Editing a nanobody against a Microcystis zinc-finger protein

The target is a Microcystis protein containing a transposase IS204/IS1001/IS1096/IS1165 zinc-finger domain, and the sequence used may be only part of it. The binder is a nanobody.

Target sequence: MWINFDQLLDLPNVTVVNYQKIAQTIFLKLALLNETIECPNCHQTLDRINHTEYNLVRDLSILGNRVYLEVPRRQFHCQKCQKYISERLSFMRLRQHHTIRLYIERGGRPSQPWSEKTAS

Starting design: QVQLQESGGGLVQPGGSLRLSCTASESNIRIFRMGWYRQISGKERELVARIDIRDDRLDYSDSVKGRFTITRDNTKNTVYLQMNSLKRGDTAVYYCNARVVYRDEVRNIWGQGTQVTVSS

Predicted starting complex, target first:
């Protein structure tokens, strides 16, 4: 029986595609379920992925185990702007290696309503 | 390999009802979303109804809201589409779709399609 990590994580637009436990550490490999993003500059729907990189991102512990998420970091191409757009995820900041909820649990502060997921 | 077995299509008069069913075989593959799409002759395939198996969230196209209902058998990998108040414009080939995790990837599995014809 598959453990329902998706409900445990409660992260938007993801599913767990693999897991591994090594000692006191759990690794969860994520897939993103959205196939497109909106260009922040011209608001065109982008569906052309240029590059995907996987980063380990620390999340809240589960039953005394450290949790790392293997998060795909996708870069889309905007043909109208002739730019590459890094996909933003609601549960972490761009270029950070921990979830926003872990940062808050450790005493971090959300900054603004629109940018409340910004680490401080 | 996961296969989708569809049934329940056919010919019905306007105002009538049909119930489609779709059963997914399990083969060490996790199914997390199932639903129905249709292809009206001369048009592209479009969403009709889908259910996220993880949390039972439903999504309907505007053209079928209030007339069609998707349900899931909690003990099987089976979804049903109850189609009421059928209109001639509902005539199409209806396809079952399943989104699955297979070998650490999210993939789409499609059924063979079943014809629904609304005609007097």
């Amino acid at each position: 029986m598959w453990i329902n990590f998706d409900q445990l994580l409660d992260l938007p637009n993801v599913t767990v595609v693999n897991y591994q436990k090594i000692a006191q550490t759990i690794f969860l490999k994520l897939a993103l379920l959205n196939e497109t993003i909106e260009c922040p500059n011209c608001h065109q729907t982008l569906d052309r992925i240029n590059h995907t990189e996987y980063n380990l991102v620390r999340d809240l512990s589960i039953l005394g185990n450290r949790v790392y998420l293997e998060v795909p970091r996708r870069q889309f191409h905007c043909q109208k702007c002739q730019k590459y757009i890094s996909e933003r995820l609601s549960f972490m900041r761009l270029r950070q290696h921990h979830t926003i909820r872990l940062y808050i649990e450790r005493g971090g502060r959300p900054s603004q309503p629109w940018s409340e997921k910004t680490a401080s | 390999q996961v296969q989708l077995q569809e049934s329940g299509g056919g010919l019905v008069q306007p105002g009538g009802s049909l119930r489609l069913s779709c059963t997914a075989s399990e083969s060490n593959i996790r199914i997390f979303r199932m639903g129905w799409y249709r292809q009206i002759s001369g048009k592209e395939r479009e969403l009709v109804a889908r259910i996220d198996i993880r949390d039972d969230r439903l999504d309907y196209s505007d053209s079928v809201k209030g007339r069609f209902t998707i349900t899931r058998d909690n003990t099987k990998n089976t979804v049903y589409l109850q189609m009421n108040s059928l209109k001639r414009g509902d005539t199409a080939v209806y396809y079952c779709n399943a989104r699955v995790v297979y070998r650490d990837e999210v993939r789409n599995i499609w059924g063979q399609g079943t014809q629904v014809t609304v005609s007097s």

The site lies near the target's N-terminus, where nonpolar Val17 and Leu33 sit among polar residues such as Thr15 and the acidic Asp6, Asp10 and Glu35. The nanobody meets it with three loops, CDR1, CDR2 and CDR3. Numbering runs sequentially along each chain, without an antibody scheme.

All structures and binding effects here are computed estimates, untested by experiment. Each round edits the working design, the best binder so far, and only edits that improve it are carried forward.

1. In CDR3, Asp104 hydrogen-bonds to target Asn18, and Val106 rests against target Leu33. Does changing aspartate 104 to methionine and valine 106 to arginine weaken or strengthen binding? Result: It greatly weakens predicted binding. The variant has no reliable placement on the target, so its contacts cannot tell us why.

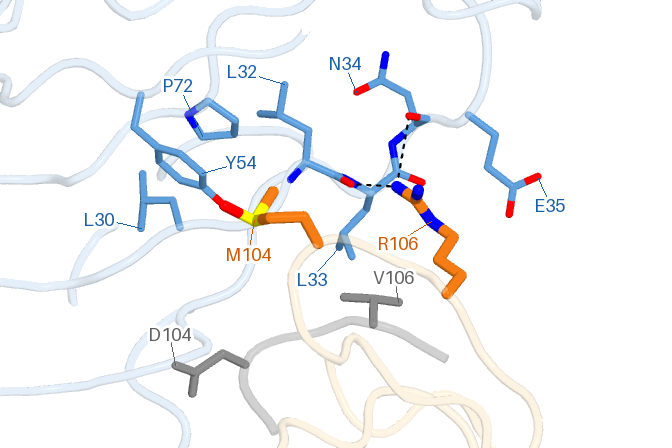
Valine 106 to arginine and aspartate 104 to methionine, with old side chains gray, new ones orange, and target residues including Leu33 and Glu35 blue. Here and below, any dashes link polar atoms that lie close in one sampled model; only those that persist from model to model count as bonds in the text.

2. Phe32 in CDR1 lies against target Thr15 and Leu33, while Asn108 in CDR3 grazes target Glu35. Suppose we change phenylalanine 32 to alanine and asparagine 108 to histidine. Is that an upgrade? Result: Yes, a predicted upgrade, and both edits are kept. Ala32 retains both contacts, His108 hydrogen-bonds to target Glu35, and binder Arg33 reaches target Asn13 and Leu33, although binder Arg54 loses its salt bridge to target Asp6. The new contacts may outweigh that loss, but neither edit can take sole credit.

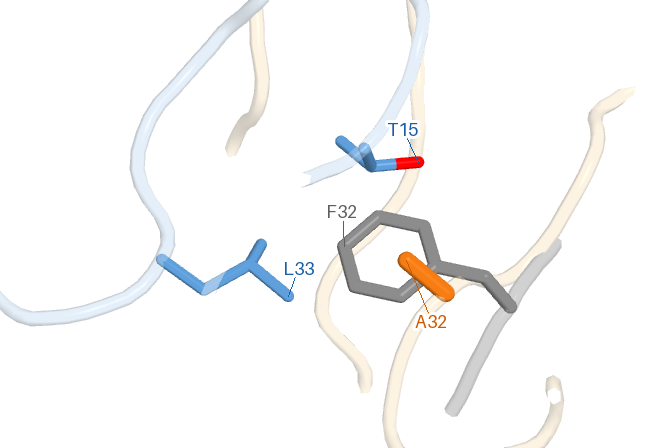
Phenylalanine 32 to alanine, beside target Thr15 and Leu33.

3. In CDR3, Val101 touches target Val17, and Asp104 bonds to target Asn18. Which way does affinity shift with valine 101 to arginine and aspartate 104 to threonine? Result: Sharply downward, by prediction. No dependable complex emerges, though a charge may be unwelcome at a nonpolar contact.

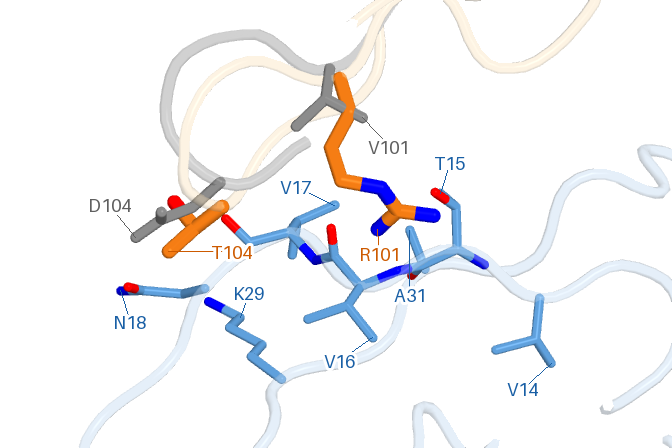
Valine 101 to arginine and aspartate 104 to threonine, overlaid on the earlier pose near target Val17 and Asn18.

4. Arg54 in CDR2 lies along target Asp6, Gln7 and Asp10 and hydrogen-bonds to the backbone of target Leu11. Asp104 still meets target Asn18. Do arginine 54 to histidine and aspartate 104 to threonine make a weaker binder? Result: Yes, it is predicted to be far weaker. Its position is too uncertain to show which edit does the harm.

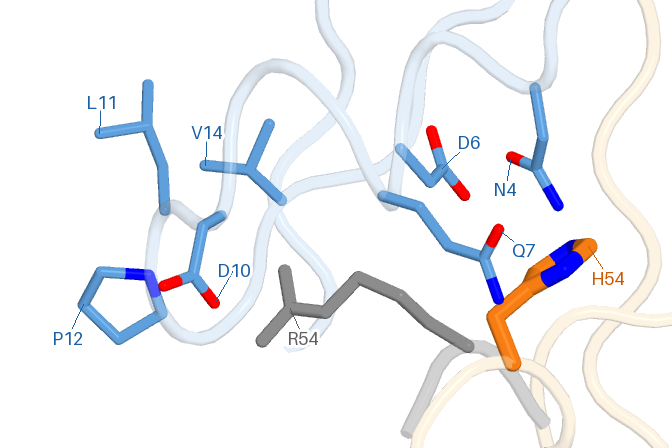
Arginine 54 to histidine, overlaid on the earlier pose near target Asp6, Gln7 and Asp10.

5. Asp55 in CDR2 sits close to target Asp10. Does aspartate 55 to asparagine improve binding? Result: Yes, predicted binding improves, and the edit is kept. Asn55 only brushes the target, but binder Arg57 gains a salt bridge to target Asp10, and binder Arg54 shifts from target Gln7 to Asn4. Asparagine has nearly aspartate's shape without its charge, so relief of repulsion is the likely reason.

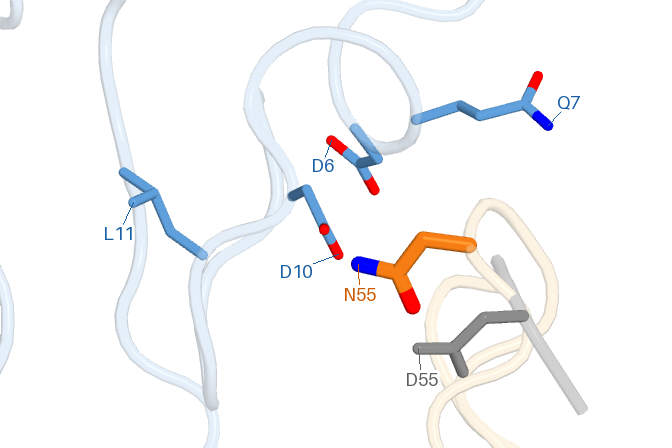
Aspartate 55 to asparagine, beside target Asp6, Gln7, Asp10 and Leu11.

6. Arg30 in CDR1 hydrogen-bonds to target Thr15 and the Val16 backbone, and Arg99 in CDR3 to the backbone of target Leu33. Do arginine 30 to asparagine and arginine 99 to threonine weaken or strengthen binding? Result: They weaken it in the model. Thr99 touches target Leu33, but Asn30 finds no lasting partner, probably because it is too short. New bonds elsewhere do not compensate.

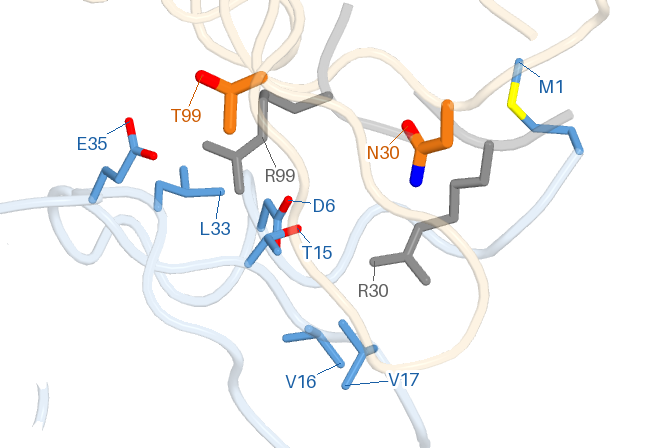
Arginine 30 to asparagine and arginine 99 to threonine, with target Thr15, Val16 and Leu33.

7. Binder Arg30 holds target Thr15 and Val16, while binder Arg54 now hydrogen-bonds to target Ile3 and Asn4 and leans on Asp6. Would arginine 30 to tyrosine with arginine 54 to serine be an upgrade? Result: No, a large predicted downgrade. Tyr30 hydrogen-bonds to target Asp6, and Ser54 touches target Asp6 and Gln7. These seem poor substitutes for the arginines' bonds to the target backbone.

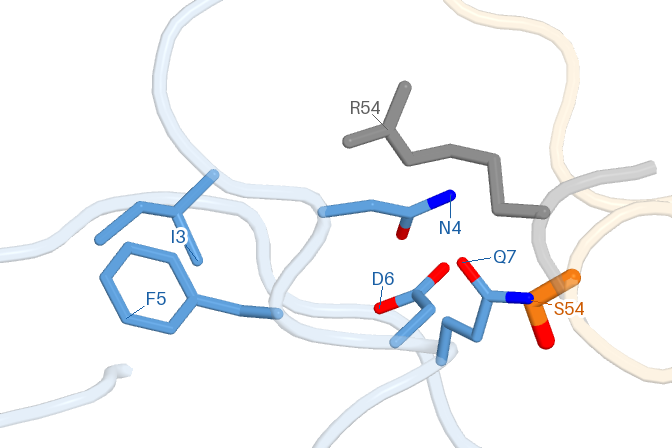
Arginine 54 to serine, beside target Ile3, Asn4, Asp6 and Gln7.

8. Binder Arg54 lies against target Asn4 and Asp6, and binder Val106 against target Leu33. In which direction do arginine 54 to glutamate and valine 106 to isoleucine move affinity? Result: Downward, with a steep drop expected. There is no trustworthy pose to inspect, but glutamate may be repelled by this acidic patch.

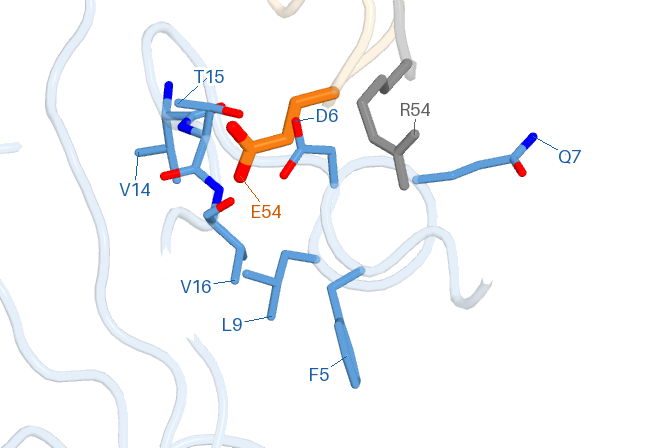
Arginine 54 to glutamate, overlaid on the earlier pose near target Asp6 and Gln7.

9. Binder Ala32 contacts target Thr15 and Leu33, while Arg103 in CDR3 has no consistent partner. Might alanine 32 to glutamine and arginine 103 to threonine give a weaker binder? Result: Yes, much weaker by prediction. The model cannot place it with confidence. One possibility is that polar glutamine fits badly against target Leu33.

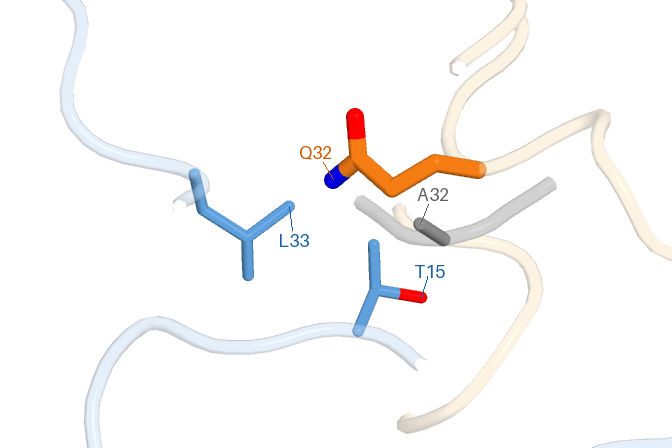
Alanine 32 to glutamine, beside target Thr15 and Leu33.

10. Binder Asn55 skims target Asp6, Gln7 and Leu11, and binder Asp104 now rests on target Lys29. Do asparagine 55 to aspartate and aspartate 104 to tyrosine improve binding? Result: No, computed binding worsens. Tyr104 meets target Asn18, Asp55 again lies near target Asp10, and binder Arg57 loses its salt bridge. This fits the repulsion inferred in round 5, though the tyrosine may contribute.

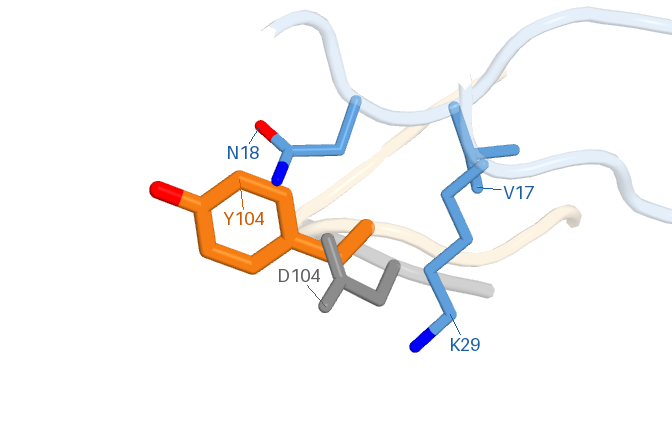
Aspartate 104 to tyrosine, beside target Val17, Asn18 and Lys29.

11. Binder Ala32 sits against target Thr15 and Leu33, and Asp52 in CDR2 just reaches that leucine. Do alanine 32 to serine and aspartate 52 to methionine weaken or strengthen binding? Result: They weaken predicted binding severely. With no credible bound arrangement, the cause stays unresolved.

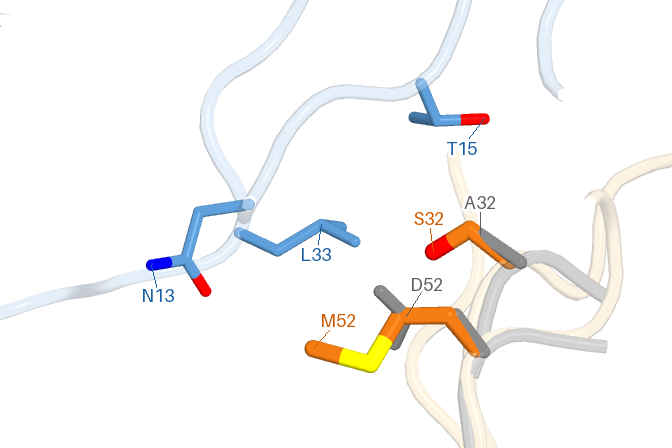
Alanine 32 to serine and aspartate 52 to methionine, overlaid on the earlier pose near target Asn13, Thr15 and Leu33.

12. Binder Ala32 touches target Thr15 and Leu33, and binder His108 hydrogen-bonds to target Glu35. Suppose we change alanine 32 to histidine and histidine 108 to threonine. Is that an upgrade? Result: No, a major computed downgrade, with no settled pose. Position 32 may prefer a nonpolar side chain, but each polar replacement comes with a second edit.

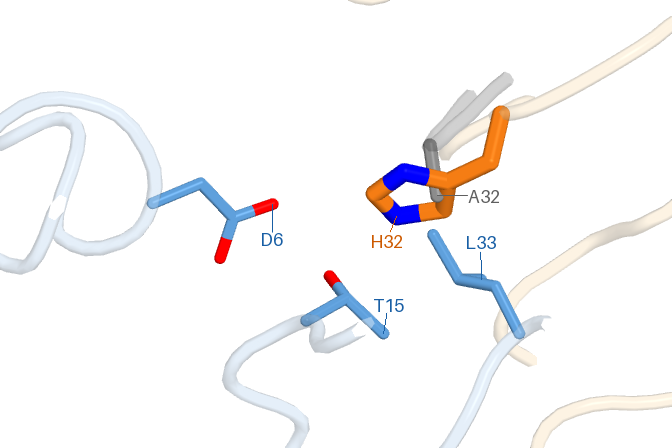
Alanine 32 to histidine, beside target Asp6, Thr15 and Leu33.

13. Binder Arg30 bonds to target Thr15 and the Val16 backbone. Which way does arginine 30 to glycine, on its own, shift affinity? Result: Downward; affinity is expected to drop. Gly30 makes no stable contact, and binder Arg54 takes over those bonds while losing its packing against target Asn4. The site apparently has work for both arginines.

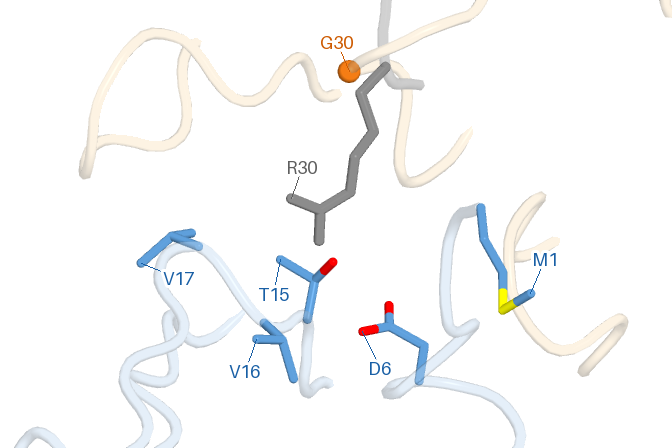
Arginine 30 to glycine, beside target Asp6, Thr15 and Val16.

14. Binder Arg54 hydrogen-bonds to the backbone of target Ile3 and, through its own backbone, to target Asn4. Does arginine 54 to isoleucine make a weaker binder? Result: Yes, weaker in the model. Ile54 nestles against target Asn4, Asp6 and Gln7 but forms neither bond. Packing alone seems unable to replace a positive hydrogen-bond donor here.

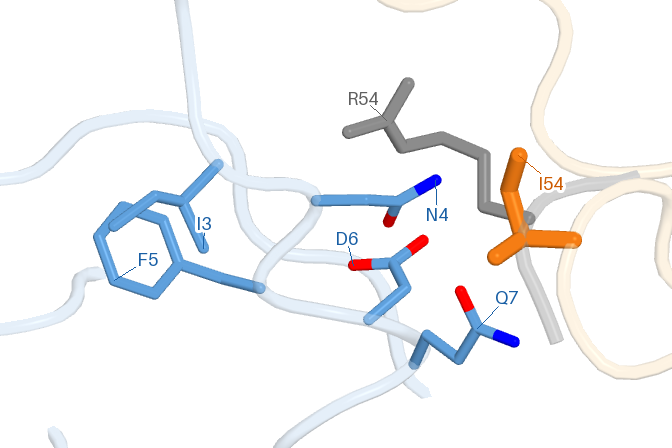
Arginine 54 to isoleucine, beside target Ile3, Asn4, Asp6 and Gln7.

15. In CDR3, Val100 has no regular contact with the target, and Asp104 touches target Lys29. Do valine 100 to leucine and aspartate 104 to asparagine improve binding? Result: No, predicted binding is worse. Leu100 remains unengaged and Asn104 moves to target Asn18, while binder Arg99 gains a salt bridge to target Glu35. Losing the negative charge near the lysine may hurt, or leucine may alter the loop.

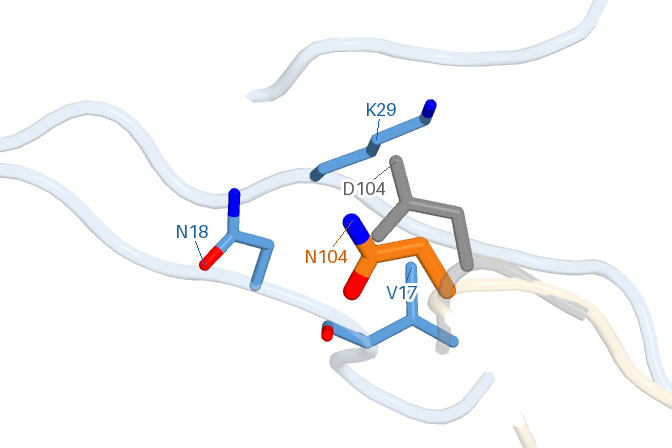
Aspartate 104 to asparagine, beside target Val17, Asn18 and Lys29.

16. Arg57 in CDR2 forms a salt bridge with target Asp10 and lies on Pro12, while binder Asp104 contacts target Lys29. Do arginine 57 to glutamine and aspartate 104 to tyrosine weaken or strengthen binding? Result: They weaken modelled binding. Gln57 loses its hold on the target, and Tyr104 rests on target Asn18. Both edits remove a complementary charge, so either could be responsible.

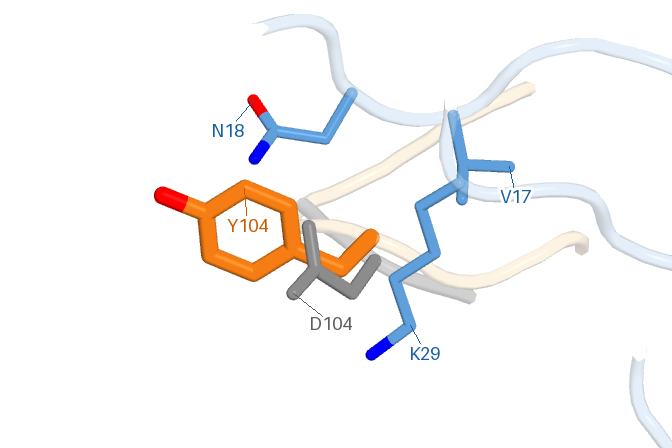
Aspartate 104 to tyrosine, with target Val17, Asn18 and Lys29.

17. Binder Arg54 bonds to target Ile3 and Asn4, while binder Arg103 has no fixed partner. Would arginine 54 to isoleucine with arginine 103 to phenylalanine be an upgrade? Result: No, a predicted downgrade. Ile54 packs as in round 14, and Phe103 merely grazes target Val17, probably too little to repay the lost hydrogen bonds.

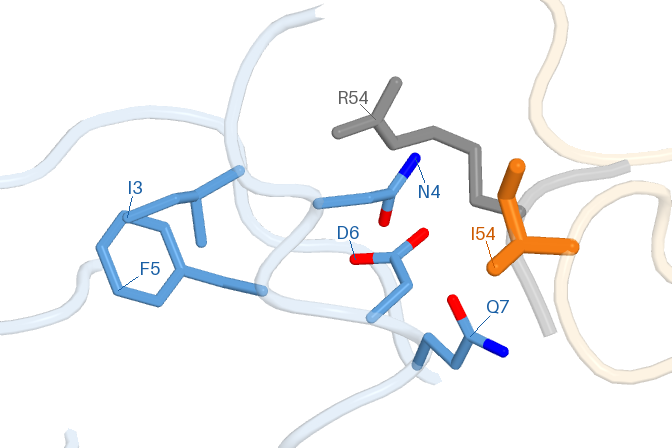
Arginine 54 to isoleucine, with target Asn4, Asp6 and Gln7.

18. Binder Val101 meets target Val17, and binder Asp104 meets target Lys29. Where does affinity go with valine 101 to phenylalanine and aspartate 104 to glutamine? Result: Downward, and a large fall is predicted. The complex is too uncertain to read, though this round and round 3 both suggest limited room at position 101.

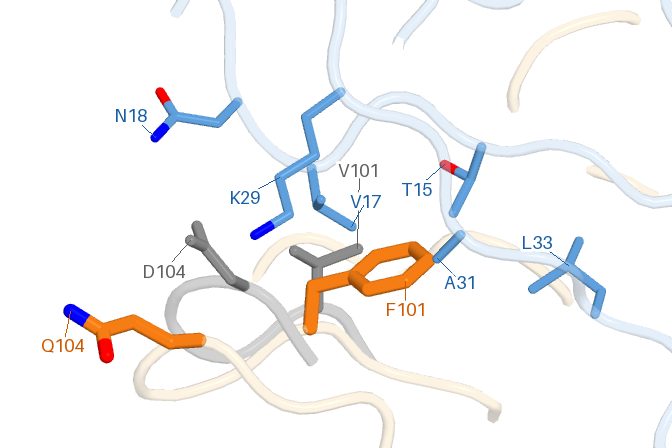
Valine 101 to phenylalanine and aspartate 104 to glutamine, overlaid on the earlier pose near target Val17, Asn18 and Lys29.

19. Binder Asp52 lightly touches target Leu33, whose backbone accepts a hydrogen bond from binder Arg99. Do aspartate 52 to glutamine and arginine 99 to alanine make a weaker binder? Result: Not weaker; it is predicted to be far stronger, and both edits are kept. Gln52 hydrogen-bonds to the target backbone at Leu11, Asn13 and Val14 and packs against Pro12 and Leu33, while Ala99 makes little contact. Binder Arg33, Arg50 and framework Glu44 gain bonds to target Asn34, Asn13 and Thr45 respectively, though binder His108 loses its bond to target Glu35. Glutamine's longer reach and ability to donate hydrogen bonds plausibly suit this stretch of backbone, but the smaller residue at 99 may also help.

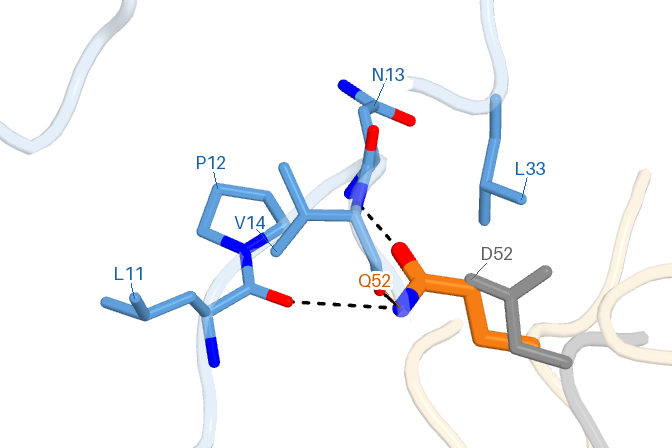
Aspartate 52 to glutamine, beside target Leu11, Pro12, Asn13, Val14 and Leu33.

The design from round 19 is the best overall, predicted to bind far better than the start. It carries Ala32, Gln52, Asn55, Ala99 and His108.

Final design: QVQLQESGGGLVQPGGSLRLSCTASESNIRIARMGWYRQISGKERELVARIQIRNDRLDYSDSVKGRFTITRDNTKNTVYLQMNSLKRGDTAVYYCNAAVVYRDEVRHIWGQGTQVTVSS

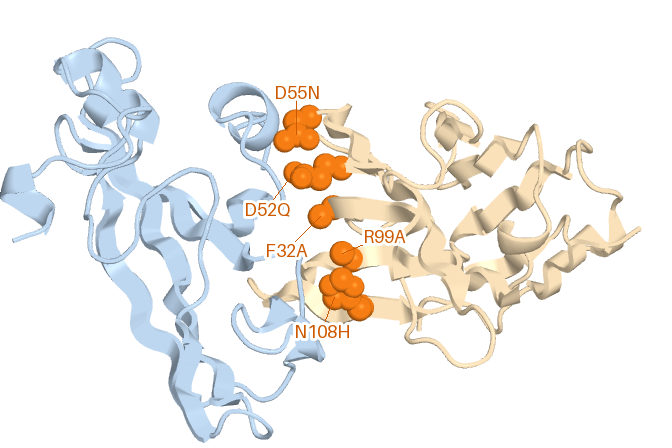
The whole final complex, with the target pale blue, the binder pale orange, and side chains that differ from the start as orange spheres.

The predictions favor a binder that offers long hydrogen-bond donors to the target's exposed backbone. In the final model, binder Arg30 reaches target Val16, binder Arg33 reaches target Leu33, and binder Gln52 engages the target from Leu11 to Val14. Around target Asp6 and Asp10, they favor arginines at binder positions 30, 54 and 57, with neutral asparagine at 55. Single edits support the choices at 30, 54 and 55, while the rest depend on contacts and paired edits.

Compact nonpolar side chains appear to suit binder positions 32, 101 and 106, against target Thr15, Val17 and Leu33 respectively. Binder Asp104 ends in a salt bridge with target Lys29, and binder His108 lies against target Glu35.

The models argue against negative charge near the target's acidic patch and against shortening the binder's arginines at 30 or 54. More tentatively, they disfavor polar residues at binder position 32, bulk at 101 and replacing the aspartate at 104.